Minibinder mutations against a Sulfuricurvum nucleotidyltransferase

The target is a nucleotidyltransferase family protein from Sulfuricurvum sp.

Target sequence: MTKQDVLNYLSSHKEKFQKDFGINKIGLFGSFARDQATQYSDIDLVIEMNPKSLERRIAFKKQVESDLNRSSDVGYMSTLRSFIAKEVSKDIIYV

Starting minibinder sequence: SVEEELAGSKSDEGKELAKIYIEALKTGDEEDLKQAYEIAKKHEHLPVSKYAKNALEKILAFLESENYSEKLFRGLLRSALRVLEYYLQ

Predicted starting complex, target first:
Amino acid sequence: MTKQDVLNYLSSHKEKFQKDFGINKIGLFGSFARDQATQYSDIDLVIEMNPKSLERRIAFKKQVESDLNRSSDVGYMSTLRSFIAKEVSKDIIYV
Amino acid sequence: SVEEELAGSKSDEGKELAKIYIEALKTGDEEDLKQAYEIAKKHEHLPVSKYAKNALEKILAFLESENYSEKLFRGLLRSALRVLEYYLQ
């Protein structure tokens, strides 16, 4: 599974994610965004979700993991800097 | 230790709940933490949820304290994460 596979998946589901989870923006970062993913790499995602909901964020995470058969980490854009180092934010690819 | 005491009480239900608490602690978002706290209270008959309830209560109280520090807040989150991740092992 490549960076482009993940980006295509996210792009094609963008309207559904807005409808089902209230997600207005999705970014890919980490090893997939750098084209350095291995078979053990998690899919690192940052989202904007309004209103915030722990249940919906977990449901979104599970949907992505089921569809792509790979672990994911999903964080909020509003906490990005306190969650992720500044230099990692340079790698984010928004869909 | 807390880690060892919780390991003796592992259950499938406790593991699923621990994953929820971990997700809230990972973001450190106040709304996520509040929601996890309510879930932990509802399930406090489980030792892992009683642990999470007490940890989240302290974390939420610290967010509102006059002694708030981002560094200390992150330390509280990491400490709770370490215990819950050990529980899932």

All structures and binding effects described here are computed, not measured.

1. E23R is predicted to bind far more weakly than the starting design. Binder Glu23, in helix 2, forms a salt bridge and a backbone hydrogen bond with target Arg57 and rests against target Ile58 and Lys61. With arginine, no reliable bound arrangement emerges, probably because a positive side chain now faces two positive target residues.

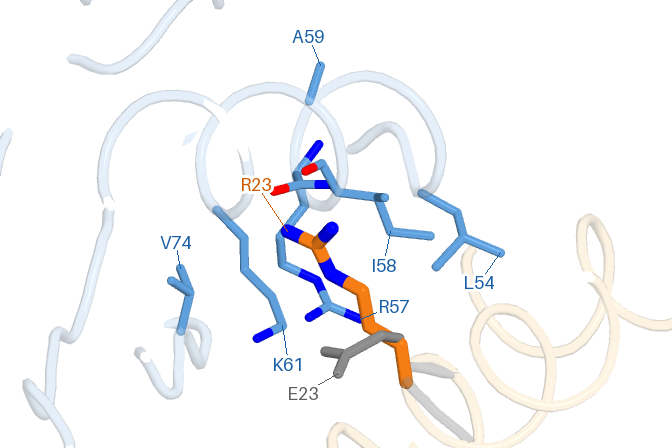
E23R is overlaid on the earlier pose near target Arg57, Ile58 and Lys61, with the old side chain gray, the new one orange and target residues blue. In every panel, a dashed line is a polar contact in that particular model; the description keeps to bonds found in a majority of the models.

2. With A24L, computed binding goes down sharply. Binder Ala24, also in helix 2, sits against target Leu54, whereas the leucine candidate cannot be placed with confidence. A larger hydrophobic group might seem a natural partner for Leu54, but there is apparently too little room.

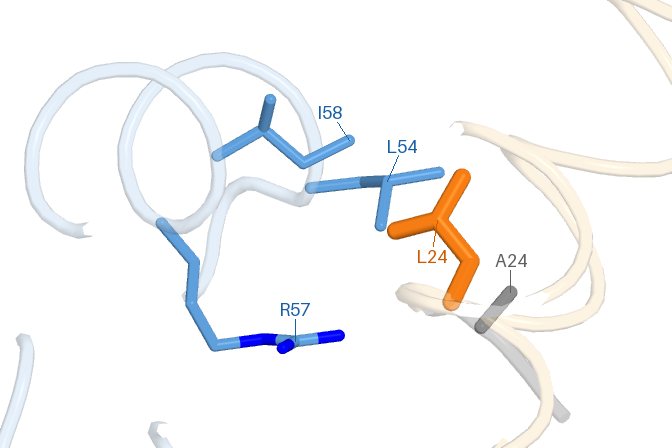
A24L is superimposed on the earlier pose beside target Leu54, Arg57 and Ile58.

3. D32E is expected to enhance affinity and becomes the running best. Binder Asp32, in helix 3, makes a salt bridge to target Arg57, hydrogen bonds to target Tyr76, and lies against both that ring and target Leu54. Glutamate keeps all of this and also packs against Arg57, suggesting that its extra methylene improves the fit. Elsewhere, binder Asp29 gains contact with target Thr79, and binder Gln35 gains a hydrogen bond to the backbone of target Lys52. Binder Lys26 loses its salt bridge to target Asp73, and binder Thr27 its contact with Tyr76.

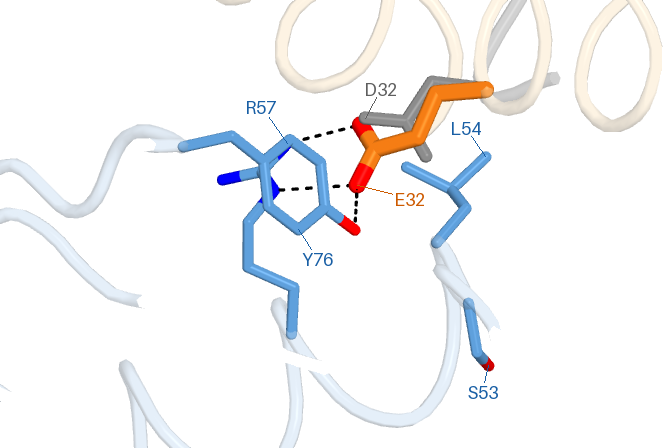
D32E is shown with target Leu54, Arg57 and Tyr76.

4. Adding R74D gives a candidate predicted to bind more tightly, so D32E+R74D is carried forward as the running best. Binder Arg74, in helix 5, lies against target Arg81, bringing like charges together. Aspartate only grazes target Arg81 and Phe83 and forms no salt bridge. The gain probably comes from replacing repulsion with a loose electrostatic attraction.

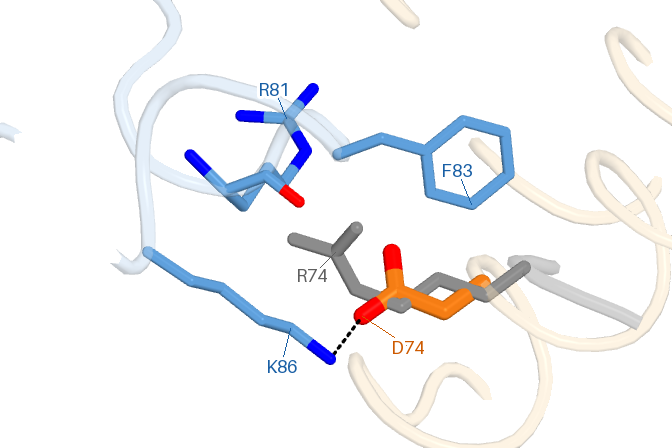
R74D is shown with target Arg81, Phe83 and Lys86.

5. L25F leaves computed binding about the same and is not kept. Although this binder position follows two interface residues in helix 2, neither leucine nor phenylalanine makes a consistent target contact, which may be why the larger ring matters so little.

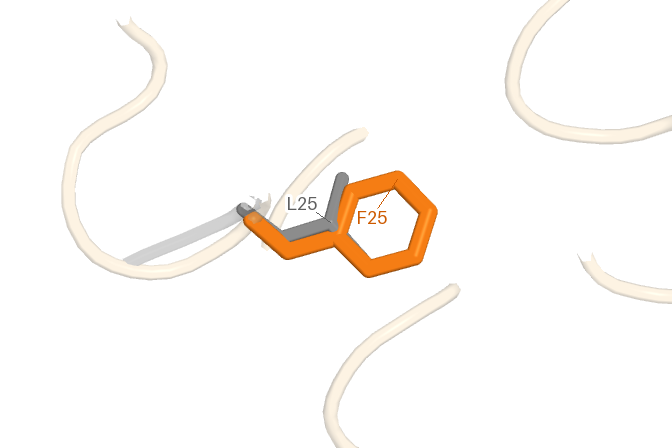
L25F is shown with no target residue near enough to draw.

6. E32R comes out far behind the running best in the prediction. Binder Glu32 pairs with target Arg57 and hydrogen bonds to target Tyr76, while the arginine candidate yields no dependable complex. Reversing the charge presumably turns the attraction to Arg57 into repulsion.

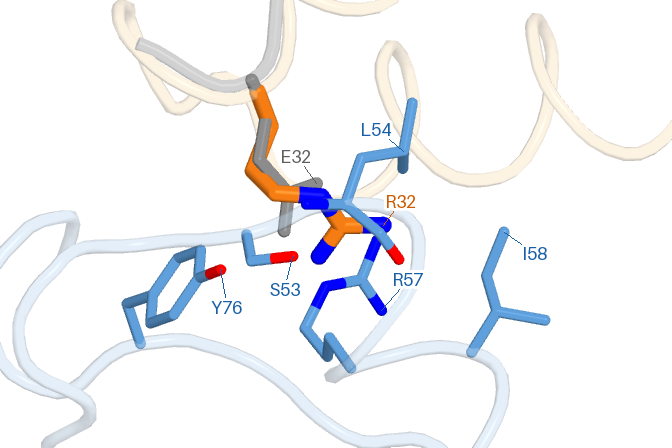
E32R is overlaid on the earlier pose near target Leu54, Arg57 and Tyr76.

7. E32Y is expected to reduce affinity greatly. The binder's placement becomes uncertain, so new contacts cannot be assigned. Tyrosine can pack and hydrogen bond, but it lacks the charge for a salt bridge to target Arg57, and its ring may crowd target Leu54 and Tyr76.

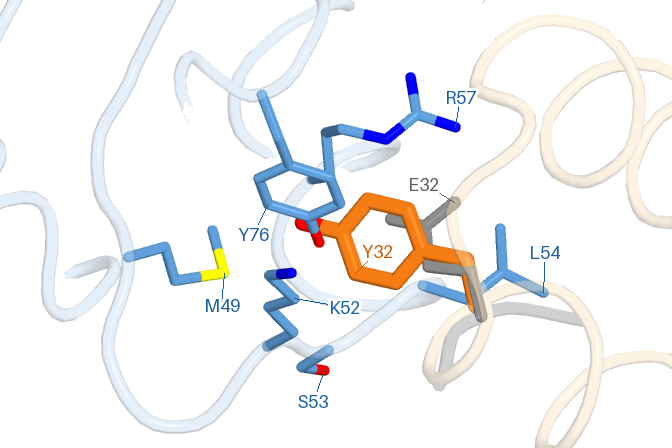
E32Y is superimposed on the earlier pose among target Lys52, Leu54, Arg57 and Tyr76.

8. Q35F is predicted to bind worse than the running best. Binder Gln35, in helix 3, hydrogen bonds to the backbone of target Lys52 and Leu54 and also leans on Leu54. Phenylalanine touches target Leu54 and Glu55 but cannot make those bonds, and binder Glu32 stops packing against target Arg57. The ring's contacts seem a poor trade for the amide's hydrogen bonds.

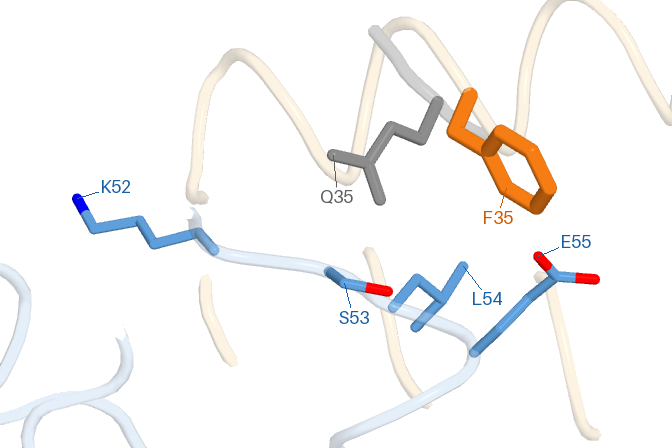
Q35F is shown with target Lys52, Ser53, Leu54 and Glu55.

9. F73L comes out about level in the prediction, and the running best stands. Binder Phe73, in helix 5, rests on target Arg81, whereas leucine has no persistent target contact. Aromatic rings often pair well with arginine, but this contact appears to contribute little.

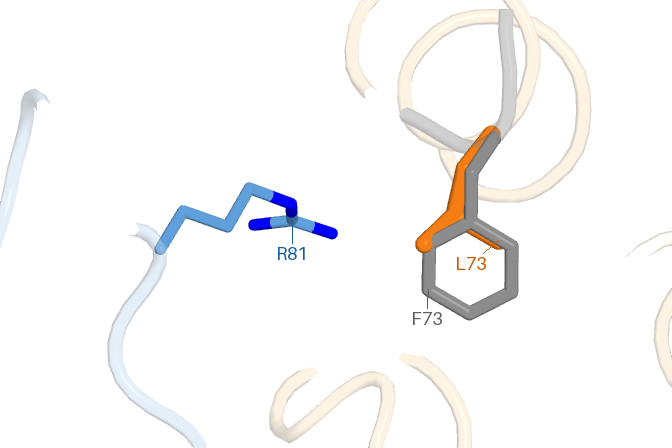
F73L is shown with target Arg81.

10. Computed binding goes down steeply with E32A. Alanine removes the binder carboxylate that engages target Arg57 and Tyr76, and no convincing complex is found. Since alanine adds neither bulk nor positive charge, the result suggests that the acid's own interactions are needed, which also fits the arginine and tyrosine outcomes.

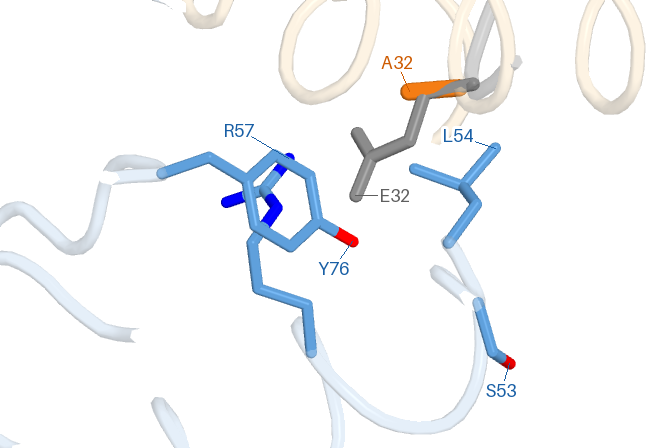
E32A is overlaid on the earlier pose beside target Leu54, Arg57 and Tyr76.

11. Y68W is predicted to bind about as well as the running best and is not adopted. Binder Tyr68 lies in a loop and only brushes target Arg81, and tryptophan makes no lasting target contact. The position seems too peripheral for a larger ring to help.

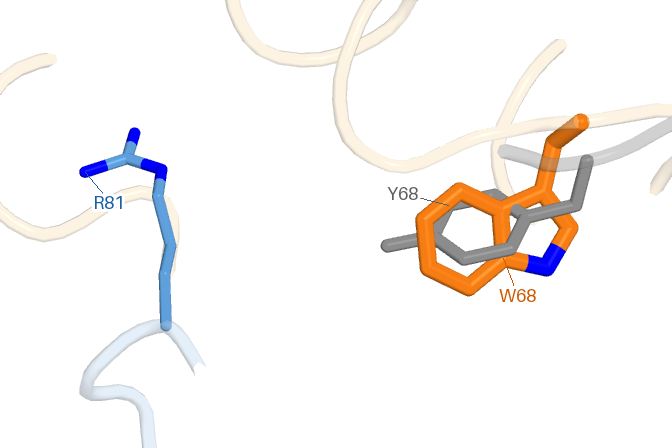
Y68W is shown with target Arg81.

12. The Q35M candidate is predicted to bind more weakly. Methionine lies against target Ser53 and Leu54 but gives up the hydrogen bonds that binder Gln35 makes to the target backbone. It is flexible and close to glutamine in size, so the missing amide is a likelier explanation than bulk for both this result and Q35F.

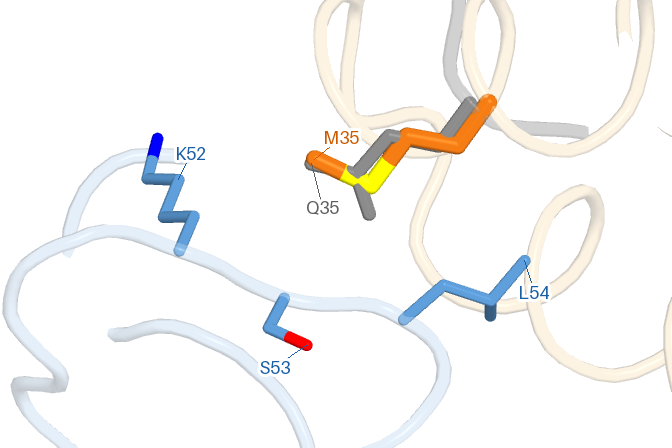
Q35M is shown with target Lys52, Ser53 and Leu54.

13. A24G is expected to leave affinity essentially unchanged, and alanine stays. Without the methyl group that meets target Leu54, binder Gly24 only skims target Leu54 and Arg57. Taken with A24L, this suggests that being small matters more here than the contact itself.

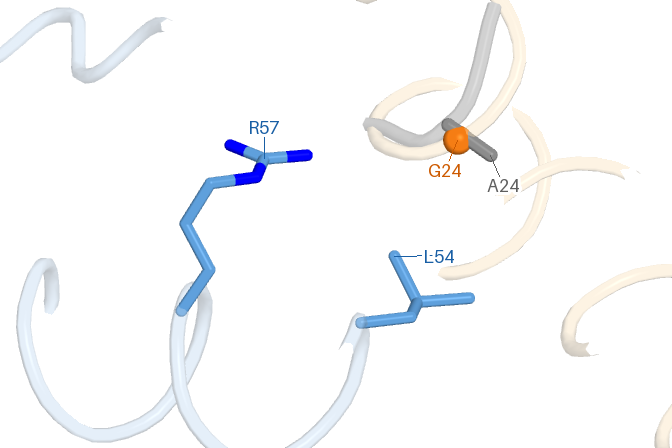
A24G is shown with target Leu54 and Arg57.

14. E23H is predicted to bind much worse than the running best. No trustworthy arrangement with the target emerges. Histidine is mostly neutral and probably cannot replace the salt bridge from binder Glu23 to target Arg57, so losing the acid appears costly even without a full charge reversal.

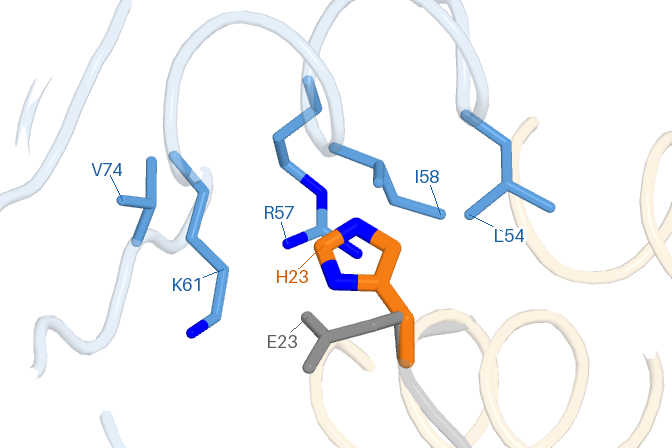
E23H is superimposed on the earlier pose near target Arg57, Ile58 and Lys61.

15. In the prediction, A24R comes out far behind. Binder Ala24 fits against target Leu54, but the arginine candidate has no well-defined position on the target. Crowding is the likely cause, as with leucine, and repulsion from nearby target Arg57 may add to it.

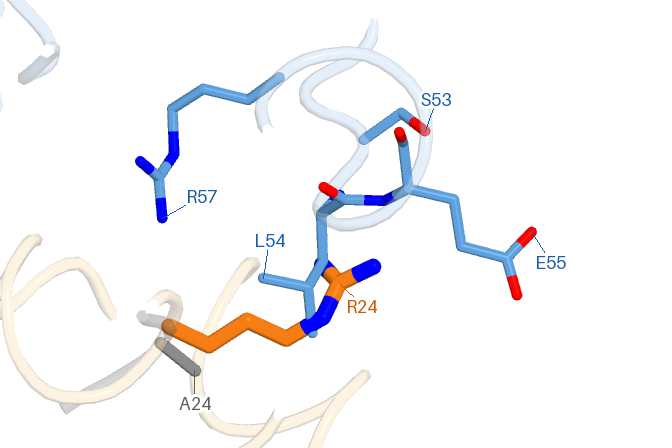
A24R is overlaid on the earlier pose beside target Leu54, Glu55 and Arg57.

16. D74L is expected to reduce affinity by a large margin. Binder Asp74 lies at the fringe of target Arg81 and Phe83. With leucine the binder docks differently, and the new side chain meets target Glu55 and Ile58. Simply avoiding a positive charge therefore seems insufficient: the acid may help orient the binder, or a hydrophobic residue may favor a competing arrangement.

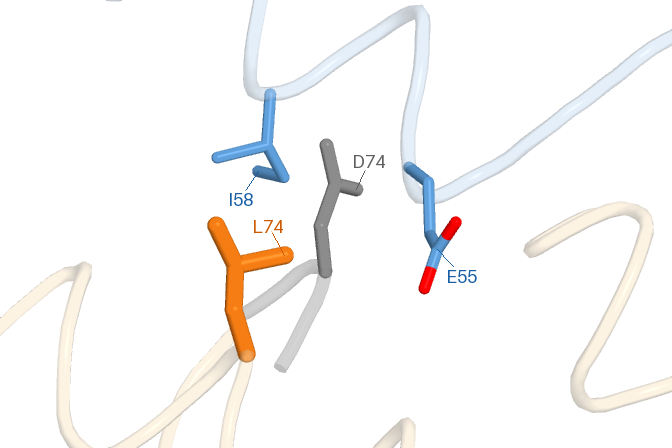
D74L is shown near target Glu55 and Ile58, with the old binder overlaid on the new pose.

17. E70Q is predicted to bind far more weakly. Binder Glu70, in helix 5, lies against target Arg81, and the glutamine candidate gives no reliable complex. That contact includes no salt bridge and does not by itself explain so large an effect. Because glutamine keeps the shape and drops the charge, a longer-range attraction may be involved.

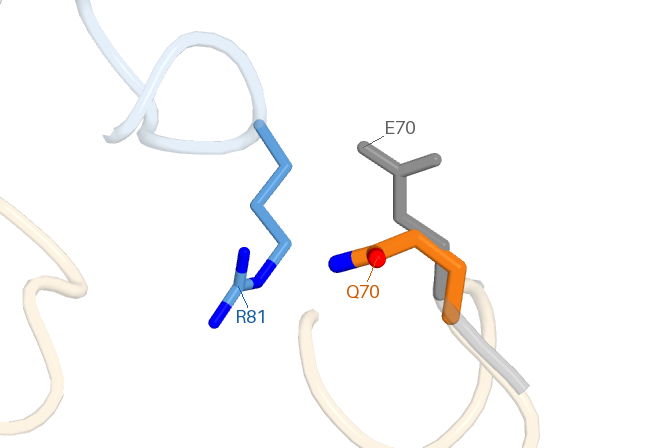
E70Q is superimposed on the earlier pose beside target Arg81.

18. With E70T, computed binding goes down markedly. The binder adopts a different orientation: where Glu70 met target Arg81, Thr70 hydrogen bonds to target Asp73 and touches both it and target Val74. A new hydrogen bond in a rearranged complex need not be a gain. As with glutamine, the lost negative charge is a plausible cause.

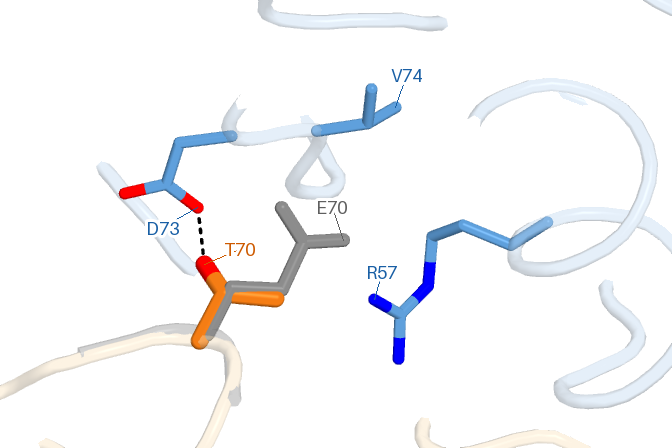
E70T is shown near target Arg57, Asp73 and Val74, with the old binder overlaid on the new pose.

The best design overall is D32E+R74D. It is predicted to bind far more tightly than the starting design, and its interface is modelled with confidence.

Final sequence: SVEEELAGSKSDEGKELAKIYIEALKTGDEEELKQAYEIAKKHEHLPVSKYAKNALEKILAFLESENYSEKLFDGLLRSALRVLEYYLQ

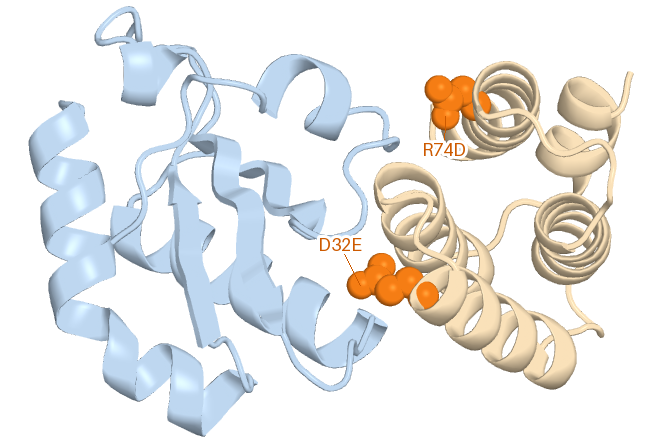
The whole final complex is shown with the target pale blue, the binder pale orange and the D32E+R74D side chains as orange spheres.

The predictions favor a binder that presents acidic side chains to this target's basic residues while fitting closely around target Leu54. Binder Glu23 and Glu32 carry the center of the interface, both forming salt bridges to target Arg57. At binder position 32, which also hydrogen bonds to target Tyr76, glutamate is favored over aspartate. Binder position 35 does best with glutamine, whose amide reaches the target backbone, and position 24 needs a small residue such as alanine or glycine. Binder Ile20 lies against target Leu54 and Ile58, and binder Asp29 pairs with target Lys52, although no mutation tests either.

Near target Arg81, the predictions favor glutamate at binder position 70 and aspartate at 74, despite their modest direct contacts. The substitutions tried at binder positions 25, 68 and 73 make little computed difference. The binder changes to avoid are loss of the acid at 23, 32, 70 or 74, a bulky residue at 24, and a hydrophobic replacement for the amide at 35.